A tryptophan on a helix, lying beside the edge of a β-sheet, is the most distinctive residue of this site on a Microbacterium polyketide cyclase/dehydrase/lipid transport protein. The binder is a 65-residue miniprotein. All structures are computed, as is each verdict on whether a mutation strengthens, weakens or maintains binding; nothing is measured.

Target sequence, possibly a single domain: MRIMLKLVIDCDADAAWRALHSPRAVAELYGPLVQLAPLEPDVLPTAWEPGAEVGVEMSLGGRVSLGRQIIHASDRTLKGPDGPIRIFRDSGIPISGPLAALDVWDHQMAVSPAPGDPTKTLWRDRLVIGGAAAPVLWPGLWAAWQWRAARIRALAPTWAHEPELADAASAPGSDASPAPGSDAPPAS

Starting binder: QDDDDFDDDEFWDFDFAAEKLGLPPDDDSYAWFINEIYFSDDGSIVFFLAINQDTGKIYSYFAQY

Structure prediction before any mutation:
């Protein structure tokens, strides 16, 4: 079963790409309808790193658990007619609750420069779900995707001006130490 | 092992939804929503929605194949 959307949003494709890599920005797309909480104490990571596996709990309005999932992030870039098509994929694994009745979860989000307006982004989004419970869970997921679409459109204009997003998705020059900056010894 | 689980399509095609809604397929004034449910016997249900982002006008199409 598939739930897909396409829209043009009011930010450049680099801003949209940074937002896709920000757990905070992604959580705002679901919120307040669906809340994402880290399974680790207290804190989502500052960015979805490619190959990262991050446990989250999803809840309706912060009160009804929809289940727990491990987000498995990966990135892909394709050539497109209006510029590069950058794809963020979450092939996570539902581990508990109603979502664990699904045996397929594949969420791909593609951003590219909008046709005819490189200051805007063409956002394409596809959720593929599978398993015997998929038809039962589908109406709620479809409603959540409608919510997300409205949030993407509403929040996109703010993404170019978010200093936190500029640091979260890409740090090519934010603090110099790139790649395994995690090995930078803490000064303590 | 093949780690490329992404569809071979470079990007998703919405031309069929635009045809059924009677709208231009490449008009970026619209937000497009597609939902496809496949049954085990190759039947499907489709629900297409388009929202004009400037006016808020909504177009919908529902069919069972």
């Amino acid at each position: 079963m598939r739930i897909m959307l396409k829209l043009v949003i009011d930010c450049d494709a680099d801003a949209a790409w940074r937002a896709l890599h920000s757990p905070r920005a992604v959580a705002e797309l679901y919120g307040p309808l669906v809340q994402l909480a880290p399974l680790e104490p207290d804190v989502l990571p500052t960015a979805w790193e490619p190959g990262a596996e991050v446990g989250v709990e999803m809840s309706l309005g912060g009160r009804v658990s929809l289940g727990r999932q491990i987000i498995h992030a990966s990135d892909r870039t394709l050539k497109g007619p209006d510029g590069p098509i950058r794809i963020f994929r979450d092939s996570g694994i539902p581990i508990s609750g109603p979502l664990a009745a699904l045996d397929v979860w594949d969420h791909q989000m593609a951003v590219s420069p909008a046709p005819g307006d490189p200051t805007k982004t063409l956002w394409r989004d596809r959720l593929v779900i599978g398993g015997a419970a998929a038809p039962v869970l589908w109406p709620g997921l479809w409603a959540a995707w409608q919510w997300r679409a409205a949030r993407i459109r509403a929040l996109a204009p703010t993404w170019a001006h978010e200093p936190e997003l500029a640091d979260a998705a890409s740090a090519p020059g934010s603090d110099a130490s790139p790649a395994p900056g995690s090995d930078a010894p803490p000064a303590s | 092992q093949d780690d490329d689980d992404f569809d071979d399509d470079e990007f998703w095609d919405f031309d069929f939804a635009a045809e059924k809604l009677g709208l231009p397929p490449d008009d970026d004034s619209y937000a497009w929503f597609i939902n496809e449910i496949y049954f085990s016997d190759d039947g499907s249900i489709v629900f297409f929605l388009a929202i004009n982002q400037d006016t808020g006008k909504i177009y919908s199409y529902f069919a069972q194949y």

In the starting model, the binder's first strand pairs with that sheet edge: Trp32, Ile34 and Glu36 form backbone hydrogen bonds with target Lys6, Met4 and Arg2. Binder Asn35 and Phe47 meet the helix at target Trp142, while binder Phe6, Phe11, Trp12 and Phe14 lie against the sheet. Each mutant is compared with the parent sequence, meaning the best design up to that point.

The mutant combining E10K and E36H is inferior by the score. In the parent, binder loop residue Glu10 has no persistent partner, but Glu36 forms a salt bridge with target Arg2. The mutant cannot be placed reliably on the target. Removing two acids and adding a lysine plausibly suits this basic site poorly, although the two mutations are not separated.

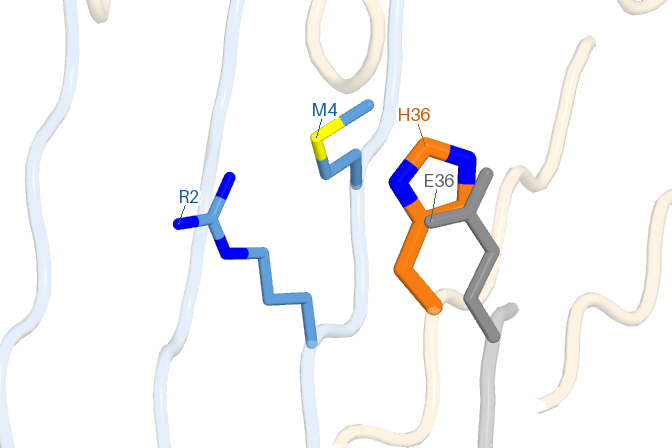
E36H near target Arg2 and Met4, with the old side chain in gray, the new one in orange and target residues in blue. Here and below, any dashes link polar atoms that lie close in one sampled model; the text counts only contacts that most of the models share.

Q53E also gives an inferior score. Binder Gln53, in a loop, rests against target Arg153 and hydrogen-bonds to it, partly through backbone. Glutamate might be expected to pair with arginine, yet no dependable bound model results, so the contacts leave the loss unexplained.

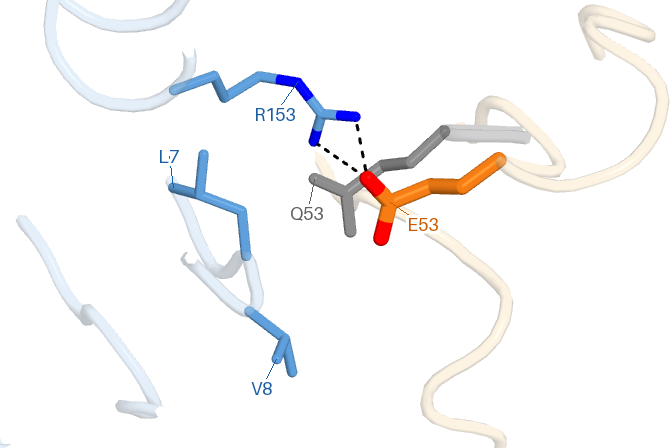
Q53E with target Leu7, Val8 and Arg153.

Together, D5R and F6Y score about level with the parent sequence and are not retained. In the binder's N-terminal loop, Asp5 only grazes target Arg89, and Arg5 finds no lasting contact. Binder Phe6 lies against target Arg76, Ile87 and Gln108, whereas tyrosine keeps only Ile87. Another aromatic ring seems tolerable in this pairing, despite its smaller footprint.

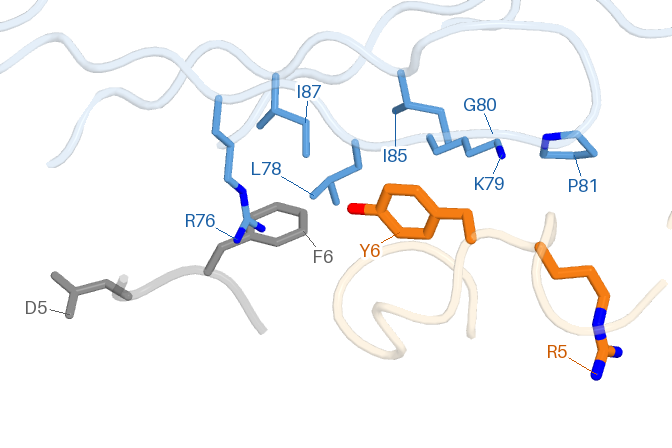
F6Y and D5R near target Arg76, Leu78, Ile85 and Ile87, with the parent overlaid on the mutant's pose.

D54N leaves the score essentially unchanged, and the parent sequence stands. Aspartate and asparagine at this binder loop position both make only marginal contact with target Arg153, suggesting that the charge matters little in this background. Elsewhere, binder Phe6 leaves target Arg76 and binder Trp12 leaves target Arg126, at no evident cost.

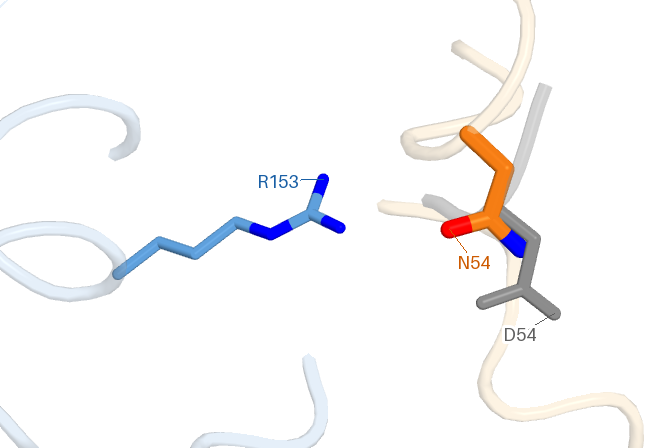
D54N beside target Arg153.

By the score, L49T with Q53S is inferior. Binder Leu49, on the second strand, just reaches target Gln146, while binder Gln53 engages target Arg153. The mutant's placement is uncertain. Serine may be too short to reproduce the glutamine's interactions, but the smaller, more polar threonine could contribute as well.

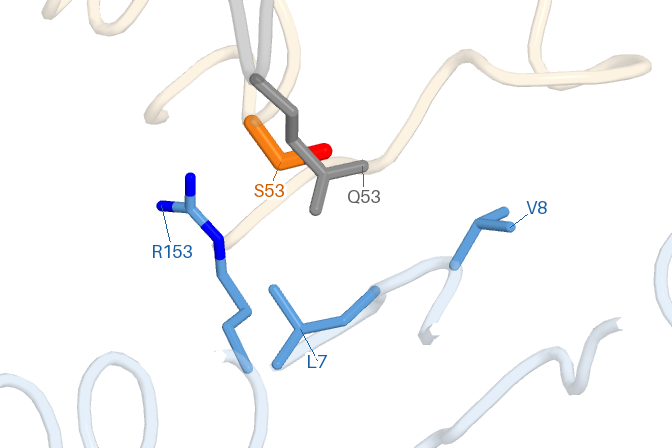
Q53S with target Leu7, Val8 and Arg153.

The single mutant Q53R is far inferior by the score. It replaces the binder's neutral hydrogen-bonding partner for target Arg153 with a longer, positively charged one. Repulsion or crowding is a reasonable inference, although there is no trustworthy bound structure in which to see either.

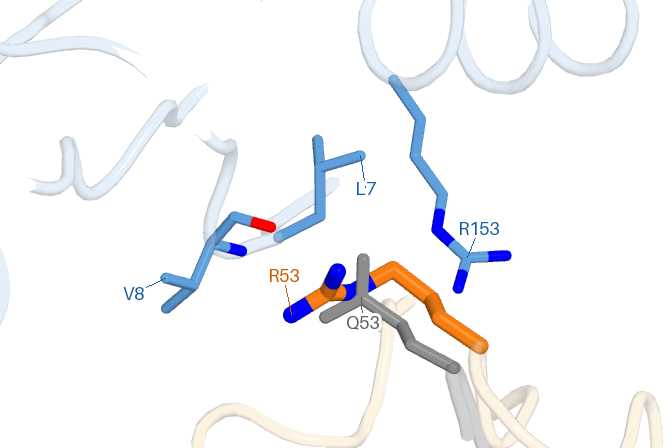
Q53R overlaid on the parent's pose, with target Leu7, Val8 and Arg153.

D28E combined with F47I is superior by the score and becomes the parent sequence. Binder loop residue Glu28 keeps the aspartate's contact with target Val8 and adds a salt bridge to target Lys120, despite approaching the target's like-charged Asp117. On the second strand, binder Ile47 meets target Trp138 where phenylalanine met Trp142, and binder Leu49 now reaches Trp142. The longer acid, the rearranged hydrophobic packing or both could account for the gain.

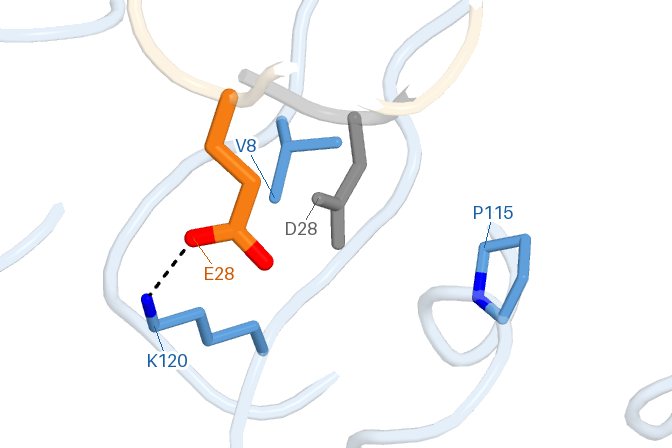
D28E with target Val8, Pro115 and Lys120.

Adding I34V and N35A yields a superior score, and both are carried forward. These mutations shrink neighboring side chains on the binder's pairing strand. Val34 preserves the isoleucine's backbone hydrogen bond and packing with target Met4. Asn35 touches target Trp138 and Trp142, whereas Ala35 touches only Trp142, which binder Ile47 now also contacts. A small nonpolar group may fit against the indole better than an amide does, but its effect is not isolated.

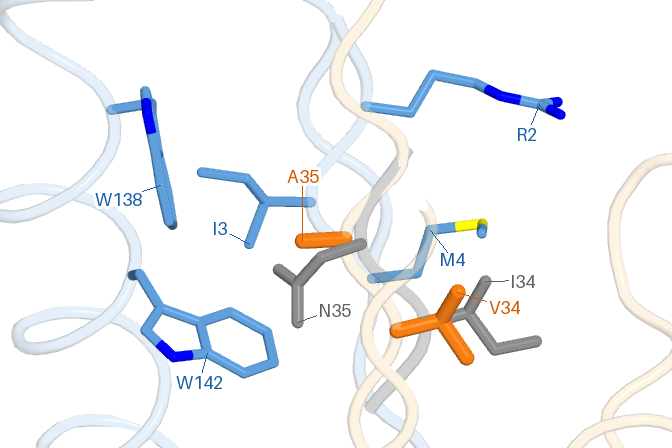
I34V and N35A with target Met4, Trp138 and Trp142.

D13K proves superior by the score and joins the parent sequence. Asp13, in the binder's helix, makes no stable contact, while Lys13 lies against target Met4, although its charge comes close to target Arg2. The binder's N-terminal loop also adjusts: Asp4 gains a backbone hydrogen bond to target Gln108, Asp5 meets target Arg76, and Phe6 trades target Leu78 and Ile87 for Met4. Binder Phe11 loses target Arg126. The new contacts apparently outweigh these losses and any repulsion.

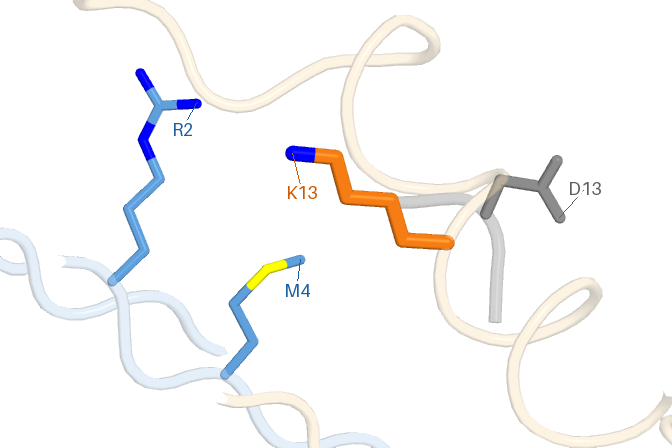
D13K with target Arg2 and Met4.

Against this parent, Q53M is inferior by the score. Methionine still lies against target Arg153 and adds Ala150, but the backbone hydrogen bond between binder Gln53 and that arginine disappears. Binder Ile51 gains target Gln146, while binder Phe6 loses target Met4 and Asp125, and binder Phe11 loses target Ile85. Since acidic, basic and nonpolar replacements all fall short, glutamine's neutral, hydrogen-bonding side chain may be what best positions this loop.

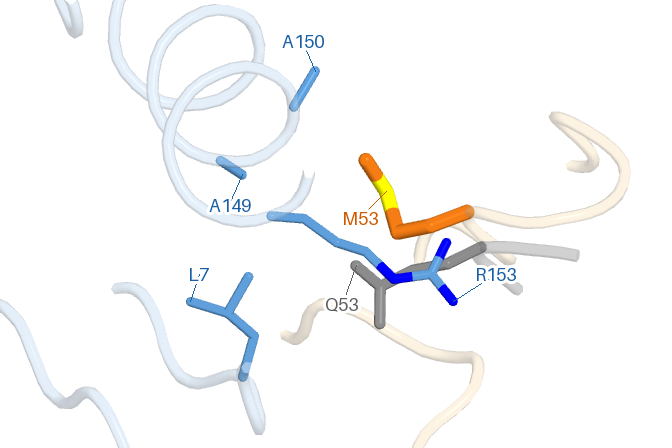
Q53M with target Leu7, Ala149, Ala150 and Arg153.

The double mutant F6I and F11N gives a far inferior score. Binder Phe6 sits among target Met4, Gln108, Ala110 and Arg124 to Arg126. Isoleucine keeps much of this and adds Ile87, but loses Met4, Ala110 and a backbone hydrogen bond to target Arg76. In the binder's helix, Phe11 covers target Ile85 and Arg124, whereas asparagine scarcely reaches Arg124. The binder shifts, its Glu28 leaving target Val8 and Lys120 as its Asp26 forms a salt bridge with target Lys6. One or both rings probably help to seat it.

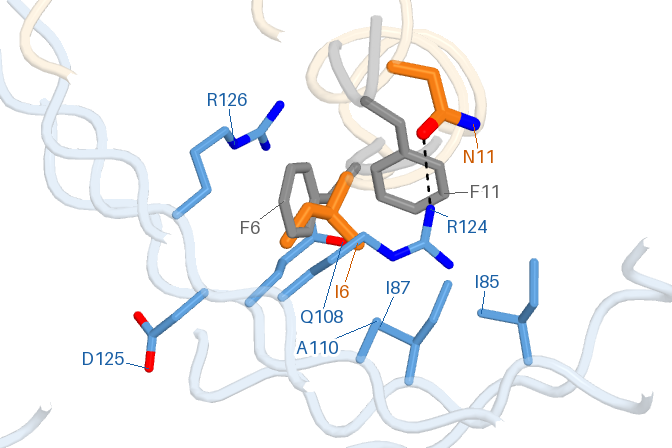
F6I and F11N with target Ile85, Ile87, Gln108 and Arg124.

F11R alone is likewise far inferior by the score. The ring's packing against target Ile85 and Arg124 gives way to a positive charge beside Arg124. Binder Phe6 loses target Met4, Asp125 and its hydrogen bond to Arg76. Its new contact with Ile87 does not compensate, nor does a salt bridge from binder Asp26 to target Lys6. This patch appears to prefer a nonpolar face, which can lie along an arginine without repelling it.

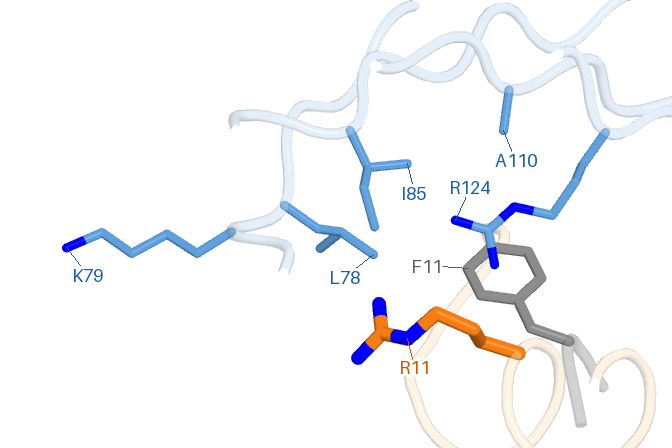
F11R with target Leu78, Ile85, Ala110 and Arg124.

Pairing F11R with L49N produces a mutant that is greatly inferior by the score. In the parent, binder Phe11 covers target Ile85 and Arg124, and binder Leu49 lies against target Trp142 and Gln146. With both made polar, no reliable complex is predicted. F11R is already very costly alone, so the share due to L49N is unknown.

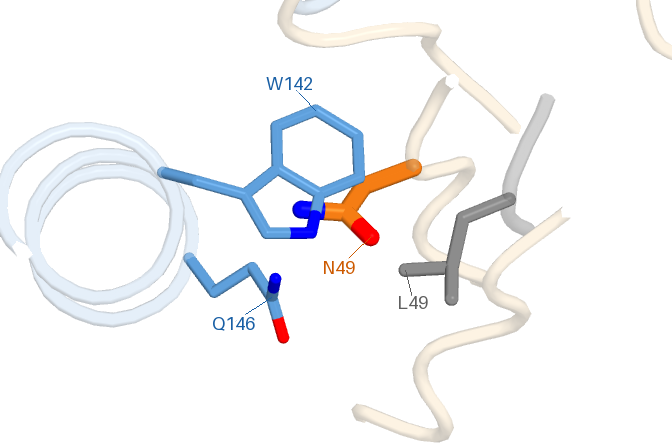
L49N overlaid on the parent's pose, with target Trp142 and Gln146.

For E28L together with D54N, the score is far inferior. Each mutation removes a salt-bridging acid from a binder loop: Glu28 pairs with target Lys120, and in this parent Asp54 pairs with target Arg153. The mutant's position on the target is unresolved. The earlier neutrality of D54N casts suspicion on E28L, but that comparison involved an Asp54 with no salt bridge, so either loss may matter.

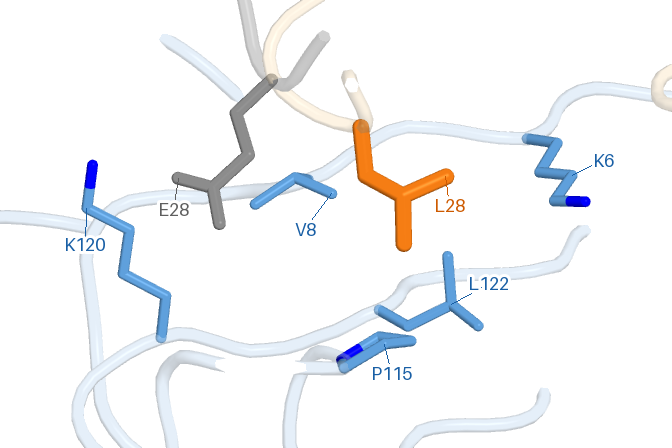
E28L with target Lys6, Val8, Pro115 and Lys120.

D9Y with L49N is far inferior by the score. Binder loop residue Asp9 has no consistent partner, and tyrosine only brushes target Arg2. Binder Asn49 keeps the leucine's contact with target Trp142 but loses Gln146. Binder Glu10 gains target Met4, while binder Phe6 loses it, along with backbone hydrogen bonds to target Arg76 and Gln108. Either an amide against the tryptophan or a disturbed N-terminal loop could be responsible.

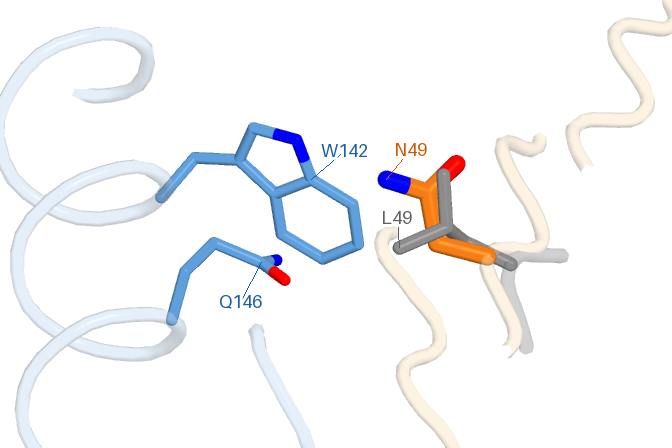
L49N with target Trp142 and Gln146.

The best design carries D13K, D28E, I34V, N35A and F47I. It is far superior to the starting binder by the score, and its interface is predicted with confidence.

Final binder: QDDDDFDDDEFWKFDFAAEKLGLPPDDESYAWFVAEIYFSDDGSIVIFLAINQDTGKIYSYFAQY

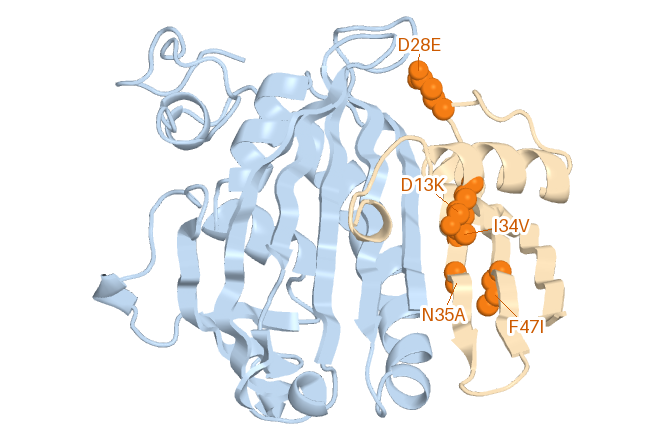
The final complex, with the target in pale blue, the binder in pale orange and side chains that differ from the start as orange spheres.

The predictions favor a binder that extends the target's sheet through backbone hydrogen bonds at binder positions 32, 34 and 36. Toward target Trp138 and Trp142 they favor nonpolar side chains, here binder Phe33, Ala35, Ile37, Ile47 and Leu49, although the gains in this patch come only from paired mutations. Against the sheet they favor aromatic rings at binder positions 6 and 11, with the clearest evidence for Phe11, and a lysine at 13 that reaches target Met4.

At the rim, the preferred arrangement has binder Gln53 and Asp54 beside target Arg153, and binder Glu28 reaching target Lys120. The predictions disfavor arginine at binder positions 11 and 53, where it faces a target arginine, as well as every other tested replacement of Gln53. They also disfavor removing both rim acids together, and every tested combination that makes binder position 49 polar.